Student: The target is an SRPBCC domain-containing protein from Bacteroidota.

Target sequence: MQLTEFTKIEHFHVPAKKVYSSWLNSNKHSEMTGGEAEIEPKINSEFTAWDGYISGKIIELEEDHLIVMQWRTDEFDEEDEDSLVTIQLTPTEDGCELTLIHQNIPANQPDYNIGWTEHYFKPMKEYFQS

Starting nanobody: QVQLVESGGGLVQAGGSLRLSCAASGFTVSSYSMAWYRQAPGKEREWVAAIYRRGGTIKYADSVKGRFTISRDNAKNTVYLQMNSLKPEDTAVYYCYVMKYDKYWGQGTQVTVSA

In silico complex, binder last:
């Protein structure tokens, strides 16, 4: 079974600290995406996002810089292992740069590259500009 | 083709009950997390309740805990929202929702709670 991966880079006009803390806060994550999330900044804790469509576990955290998650959706088969999502945050002159690396995606999955843009990055840009 | 069709809305007095139904087609409700949202006039759409695929976990917004119950009937491919002890502030259009890669909304069903 062939696994896929991709990398995306996005820029935000807020400090890395704000992106990091908002991602790892249930209320703020829910506000910025428009889907209900339950998540906390705790290694080995399970999380959900997008009303339960996304679920996973936090594997690694570096305050304001790194979030590593086991990650799956309702599109995964029961037998599929979780994919791996890495979020790296780097300060820039006018905000921060987010690098998303999504690895170990099972075959037959929808295009999460586009999904990250449409369901995360676009609404996040709107959220942080308000 | 994913379709969600809500029904069961109407006018009810405060303290009354209504049961909303969301008939789903194009997917199996037991295979996806499902949610109810609502939108009152002049307000943003707000999350009300969800039933997750994984483990059948059920979540409620604080404003409805103890009064509303989400459930599903896999044989009928339908999700329900039982709404008890209704208050005027529950007046809204109620939407059934599923995230299946993209967002899918039903057409909505109006719930009006009179004082």
């Amino acid at each position: 079974m062939q696994l896929t991966e991709f990398t995306k880079i996005e820029h935000f006009h807020v400090p890395a600290k704000k992106v990091y803390s908002s991602w790892l806060n249930s209320n703020k994550h829910s506000e910025m995406t428009g889907g209900e999330a339950e998540i906390e900044p705790k290694i080995n804790s399970e999380f959900t996002a997008w009303d339960g469509y996304i679920s996973g576990k936090i594997i690694e955290l570096e305050e304001d810089h790194l979030i590593v998650m086991q990650w799956r959706t309702d599109e995964f088969d029961e037998e599929d292992e979780d994919s791996l999502v890495t979020i790296q945050l780097t300060p820039t002159e006018d905000g921060c740069e987010l690098t998303l690396i999504h690895q170990n995606i099972p075959a037959n999955q929808p295009d999460y590259n586009i999904g990250w843009t449409e369901h995360y990055f676009k609404p996040m840009k709107e959220y942080f500009q308000s | 083709q994913v379709q969600l069709v809500e029904s069961g809305g109407g006018l009810v007095q405060a303290g009354g009950s209504l049961r909303l139904s969301c008939a789903a087609s194009g997917f199996t409700v037991s295979s996806y997390s499902m949610a109810w949202y609502r939108q009152a006039p002049g307000k943003e759409r707000e999350w009300v309740a969800a039933i997750y695929r994984r483990g059948g976990t059920i979540k409620y917004a604080d404003s409805v805990k103890g009064r509303f119950t989400i459930s599903r009937d896999n044989a009928k491919n339908t999700v329900y929202l039982q709404m008890n002890s209704l208050k005027p502030e529950d007046t809204a259009v109620y939407y059934c929702y599923v995230m299946k890669y993209d967002k899918y909304w039903g057409q909505g069903t109006q719930v009006t709670v009179s004082a």

All structures here are computed, and every verdict on binding is a prediction drawn from a modelled interface.

Numbering straight along each chain, the first round gives the binder tyrosine in place of Arg53 and glutamine in place of Lys100. What happens?

Tutor: The variant is expected to be a much weaker binder. In CDR2, Arg53 hydrogen-bonds to the backbone of target Asp74 and Phe76, while Lys100 in CDR3 only grazes target Tyr53 and Glu75. The variant has no reliable placement. Losing two positive charges near acidic residues may hurt, but neither swap is tested alone. The starting design remains the parent.

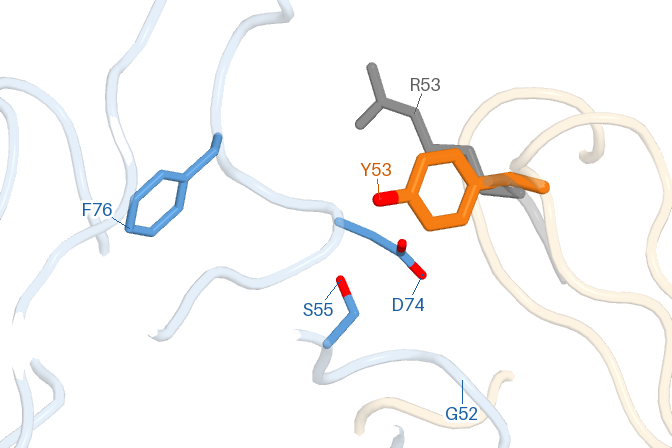
Tyrosine in place of Arg53, overlaid on the parent's pose near target Asp74 and Phe76, with the old side chain gray, the new orange and target residues blue. Dashes in these pictures mark polar contacts in a single prediction; only those that persist from model to model count as bonds in the text.

Student: What about lysine in place of Arg53 and lysine in place of Ile58, both in CDR2?

Tutor: This one is more likely to bind, by the model, and becomes the parent. Lys53 still rests against target Asp74 and bonds to its backbone, though the bond to Phe76 goes. Binder position 58 makes no lasting contact before or after, and binder Tyr32 gains packing against target Tyr53. That may help, but the contacts don't clearly explain the gain.

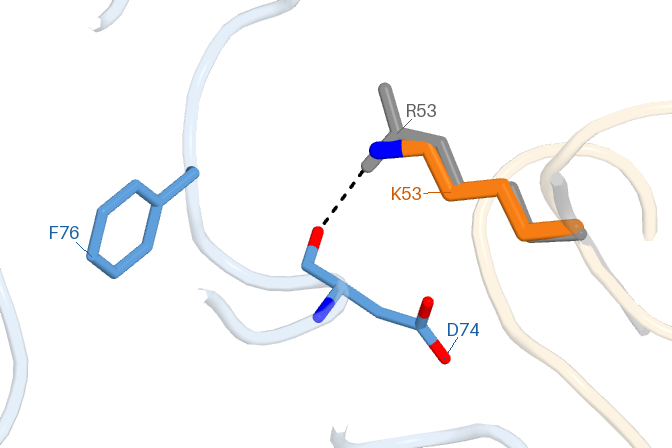
Lysine in place of Arg53, beside target Asp74 and Phe76.

Student: Next comes tyrosine in place of Ser33, with histidine in place of Lys53.

Tutor: Binding is far less likely, by the model, so the parent stays. Ser33 in CDR1 hydrogen-bonds to the backbone of target Gly52 and holds Asp74 through both its side chain and its backbone. Lys53 also engages Asp74. No dependable complex emerges with the swaps. A ring may not fit where serine sits, and histidine would largely give up lysine's charge.

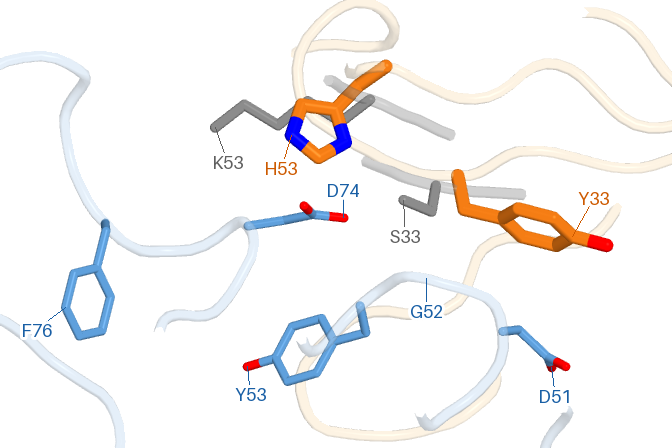
Tyrosine in place of Ser33 and histidine in place of Lys53, near target Gly52 and Asp74.

Student: And arginine in place of Gly55, plus valine in place of Tyr101?

Tutor: A much weaker binder is expected, and neither swap is kept. Gly55 in CDR2 has no steady partner. Tyr101 in CDR3 lies against target Pro110, Asp111 and Gly115 and bonds to the Asp111 backbone, while its own backbone bonds to target Tyr53, Glu75 and His119. The variant's position is uncertain, but valine lacks tyrosine's reach and hydroxyl, which plausibly contributes.

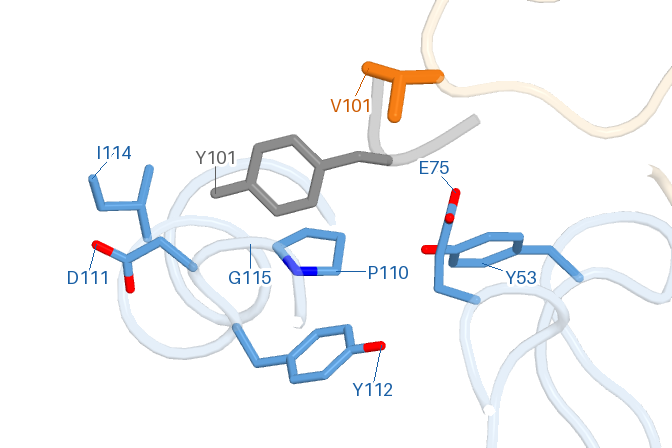
Valine in place of Tyr101, with target Pro110, Asp111 and Gly115.

Student: How does serine in place of Arg54 fare alongside threonine in place of Tyr97?

Tutor: By the model, it is far less likely to bind, and the parent stands. Arg54 in CDR2 sits near target Arg72, so removing its charge might seem helpful. However, Tyr97 in CDR3 leans on target Asp51, which the shorter threonine may not reach. Without a trustworthy structure, the two effects can't be separated.

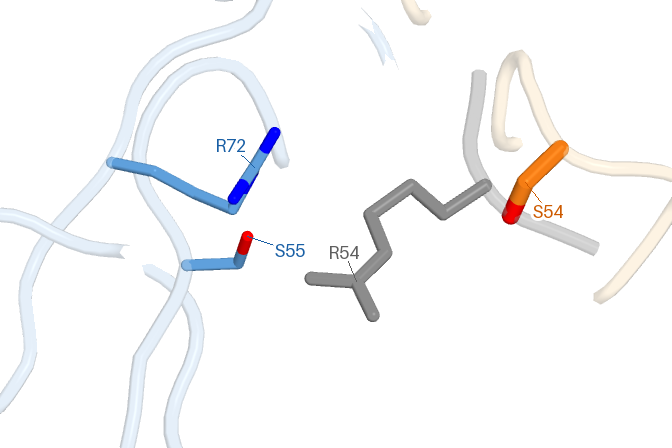
Serine in place of Arg54, overlaid on the parent's pose near target Ser55 and Arg72.

Student: Suppose we combine arginine in place of Gly55, tryptophan in place of Tyr97 and valine in place of Tyr101.

Tutor: That is expected to be a much weaker binder, and it is dropped. It finds no convincing fit on the target. Offering target Asp51 a larger ring doesn't rescue the other two swaps, and losing Tyr101's contacts around target Asp111 remains a reasonable suspect.

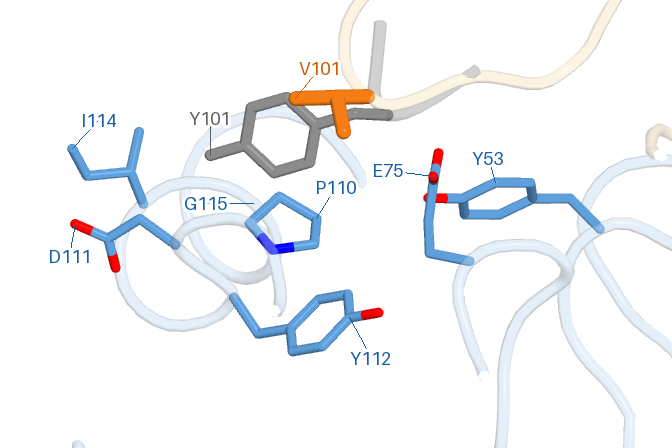
Valine in place of Tyr101, overlaid on the parent's pose by target Pro110, Asp111 and Gly115.

Student: What of arginine in place of Ser33, lysine in place of Arg54 and phenylalanine in place of Tyr101?

Tutor: The model makes binding far less likely, leaving the parent unchanged. The new contacts are unresolved. Phenylalanine keeps the ring but lacks the hydroxyl to bond with target Asp111, arginine may crowd target Gly52, and lysine leaves a positive charge near target Arg72. Any of the swaps could matter.

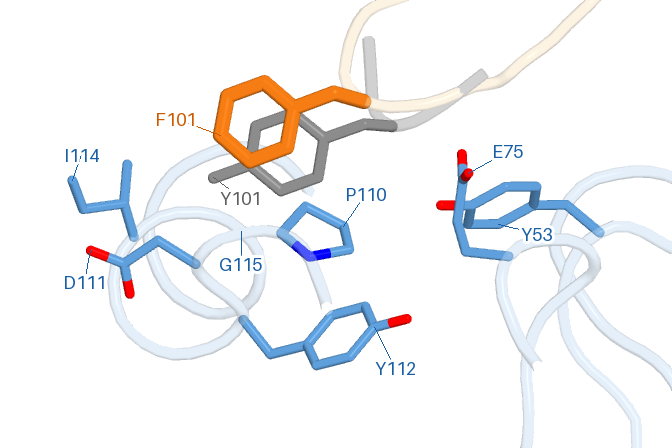
Phenylalanine in place of Tyr101, overlaid on the parent's pose near target Pro110 and Asp111.

Student: This round has arginine in place of Tyr32, valine in place of Ser33 and lysine in place of Arg54.

Tutor: It is expected to be a far weaker binder and is set aside. Tyr32 in CDR1 nestles against target Tyr53, Asp74 and Glu75, hydrogen-bonding to the last. Arginine might seem suited to those acids, yet the variant has no secure placement. Losing the ring along with Ser33's hydroxyl may undo the local hydrogen bonding.

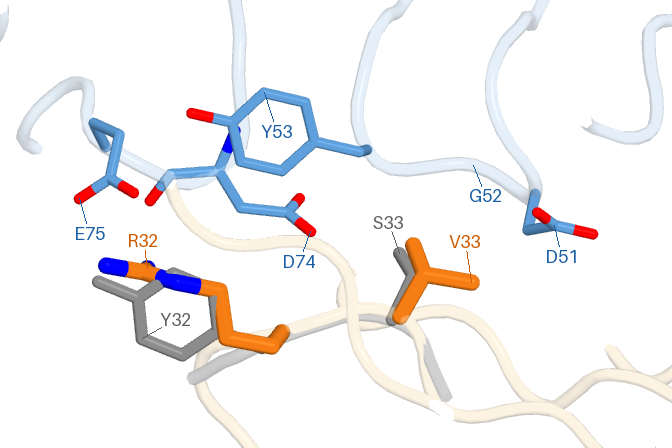
Arginine in place of Tyr32 and valine in place of Ser33, overlaid on the parent's pose near target Gly52, Asp74 and Glu75.

Student: And tryptophan in place of Tyr97 with glutamine in place of Lys103, both in CDR3?

Tutor: The variant is much less likely to bind, by the model, so the parent carries on. There, Tyr97 meets target Asp51 and Lys103 meets target Trp50. Both replacements could in principle pack similarly, yet no reliable complex is predicted. The contacts don't explain this result.

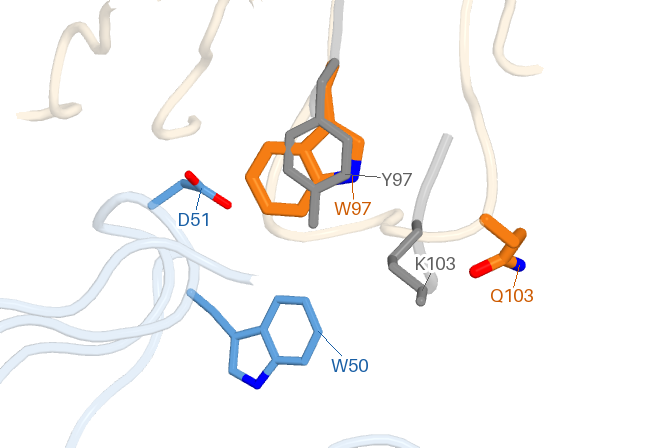
Tryptophan in place of Tyr97 and glutamine in place of Lys103, overlaid on the parent's pose beside target Trp50 and Asp51.

Student: What follows from arginine in place of Tyr97 and tryptophan in place of Tyr101?

Tutor: We expect a much weaker binder, and both swaps are discarded. Arginine could complement target Asp51 but gives up aromatic packing. Tryptophan is bulkier than Tyr101 and lacks the hydroxyl that reaches target Asp111. These are only possible causes, since the variant's arrangement is uncertain.

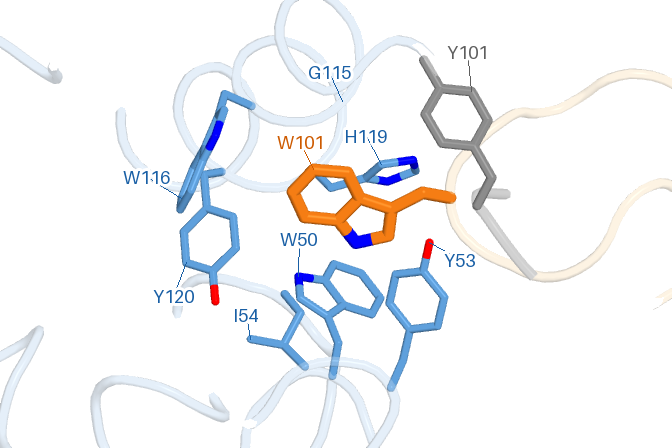
Tryptophan in place of Tyr101, with target Trp50, Tyr53, Gly115 and His119.

Student: Now take arginine in place of Gly55, asparagine in place of Gly56 and tryptophan in place of Tyr97.

Tutor: This is expected to be a stronger binder, and it becomes the parent. Arg55 forms a salt bridge with target Glu46, where glycine had no partner. Trp97 keeps the packing against target Asp51 and extends it to Trp50, and the binder's framework Trp47 gains a hydrogen bond to Asp51. Asn56, like the glycine before it, makes no steady contact.

The added contacts plausibly help, though no single swap can take credit. Arg55 and Trp97 fared badly alongside Val101, which strengthens the suspicion that Tyr101 matters.

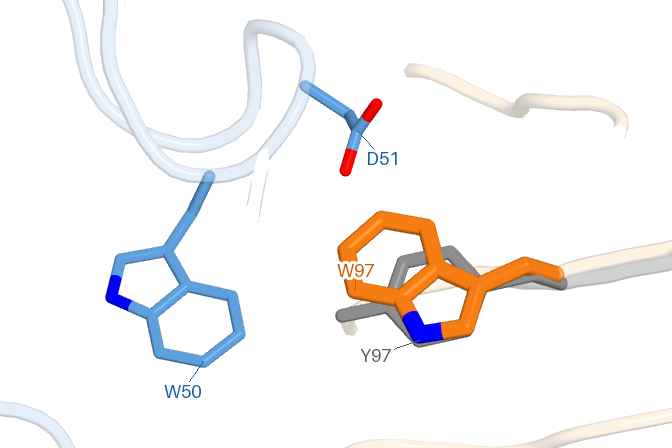
Tryptophan in place of Tyr97, beside target Trp50 and Asp51.

Student: How about aspartate in place of Ser33 and lysine in place of Arg54?

Tutor: By the model, binding becomes far less likely, and neither is retained. In this parent, Arg54 has a salt bridge to target Glu46, and Ser33 still bonds to target Gly52 and Asp74. The variant can't be placed with confidence. Aspartate may repel Asp74, while lysine keeps the charge but may alter the bridge's geometry.

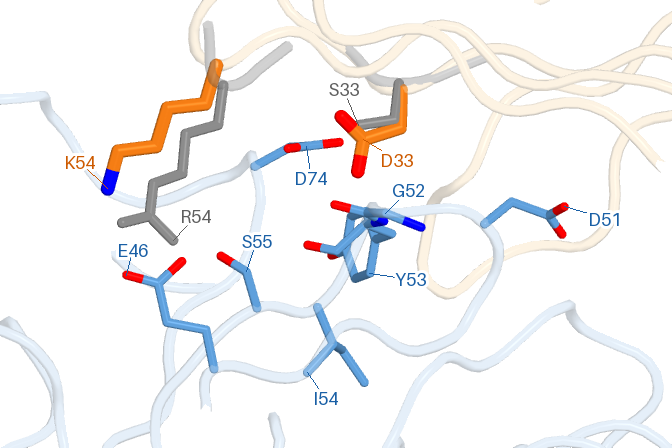
Aspartate in place of Ser33 and lysine in place of Arg54, overlaid on the parent's pose near target Glu46, Gly52 and Asp74.

Student: What happens with tyrosine in place of Trp97 and lysine in place of Met99?

Tutor: The result is expected to be a much weaker binder, so the parent holds. Tyr97 touches target Asp51 but loses Trp50. Met99 in CDR3 sits against target Trp50, Tyr53 and His119, whereas lysine keeps only the first two. Hydrogen bonds also vanish between binder Trp47 and target Asp51, and between the binder's Tyr101 backbone and target Tyr53. That aromatic patch probably prefers an uncharged side chain, though the smaller ring at 97 may share the blame.

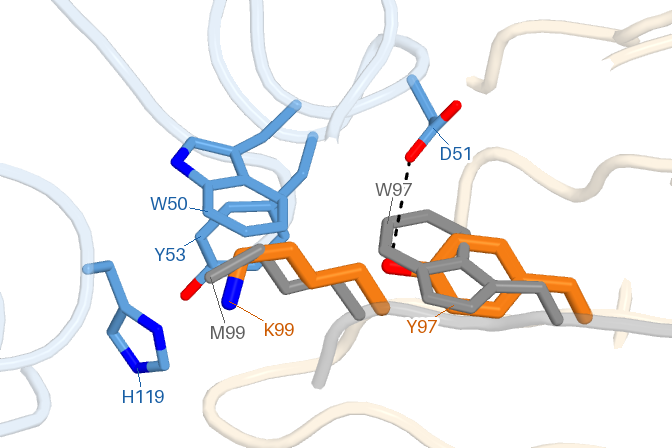
Tyrosine in place of Trp97 and lysine in place of Met99, with target Trp50, Asp51, Tyr53 and His119.

Student: Consider glycine in place of Ala35, arginine in place of Ala50 and phenylalanine in place of Lys100.

Tutor: That combination is far less likely to bind, by the model, and isn't kept. Ala35 in CDR1 rests against target Asp51, which Ala50 in CDR2 just brushes, and Lys100 only skims target Tyr53 and Glu75. No clear bound arrangement emerges. Glycine may remove packing, arginine may overfill the space beside Asp51, and phenylalanine removes a charge near Glu75.

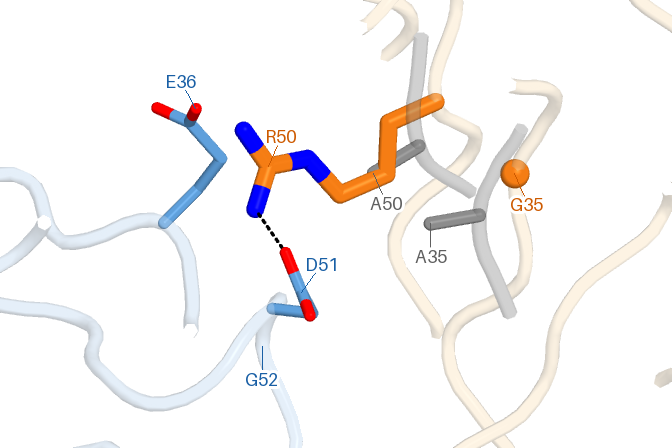
Glycine in place of Ala35 and arginine in place of Ala50, near target Glu36, Asp51 and Gly52.

Student: And glutamate in place of Asp102 with glutamine in place of Lys103?

Tutor: A stronger binder is expected, and both CDR3 swaps are kept. Glu102 grazes target His119 as aspartate did, and Gln103 lies against target Trp50 as lysine did, so the contacts don't explain the gain. Trp97 with Gln103 fared badly on an earlier parent, which suggests their effect depends on the surrounding sequence.

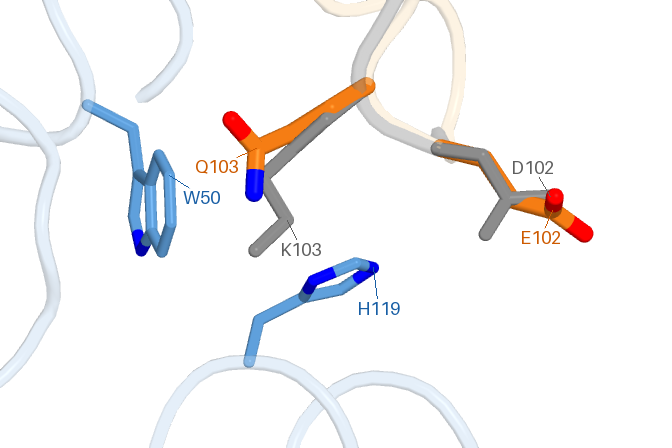
Glutamate in place of Asp102 and glutamine in place of Lys103, beside target Trp50 and His119.

Student: Which design comes out best overall?

Tutor: That latest one, which is expected to be a much stronger binder than the start and has a confidently modelled interface. It carries Lys53, Arg55, Asn56, Lys58, Trp97, Glu102 and Gln103.

Final sequence: QVQLVESGGGLVQAGGSLRLSCAASGFTVSSYSMAWYRQAPGKEREWVAAIYKRRNTKKYADSVKGRFTISRDNAKNTVYLQMNSLKPEDTAVYYCWVMKYEQYWGQGTQVTVSA

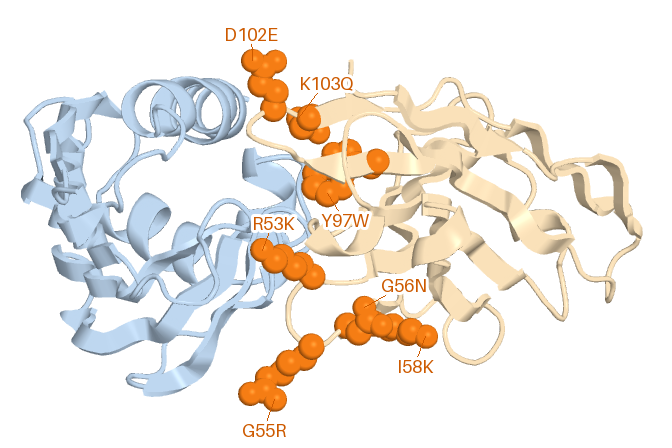
The final complex, with the target pale blue, the binder pale orange and side chains that differ from the start as orange spheres.

Student: So what does this target want from a binder?

Tutor: The predictions favor enclosing target Asp51 with binder Ala35, Tyr37, Trp47, Tyr52 and Trp97, combining close packing with hydrogen bonds from Tyr37 and Trp47. Nearby, they favor hydrophobic Met99 against target Trp50, Tyr53 and His119, with Gln103 also covering Trp50, and the ring and hydroxyl of Tyr101 reaching target Pro110 and Asp111.

At target Asp74 and Glu75, they favor aromatic Tyr32, small polar Ser33 and positive Lys53. Binder Lys59 pairs with target Glu38. The bridges to target Glu46 look less dependable, as they are not among the final design's steady contacts.

The predictions disfavor variants that replace Ser33 or Tyr101, or that put a ring at binder position 53, a charge at 99 or bulk at 50. Every swap comes with others, so these cautions are inferences, best supported at Ser33 and Tyr101, where several different replacements all accompany much weaker predicted binding.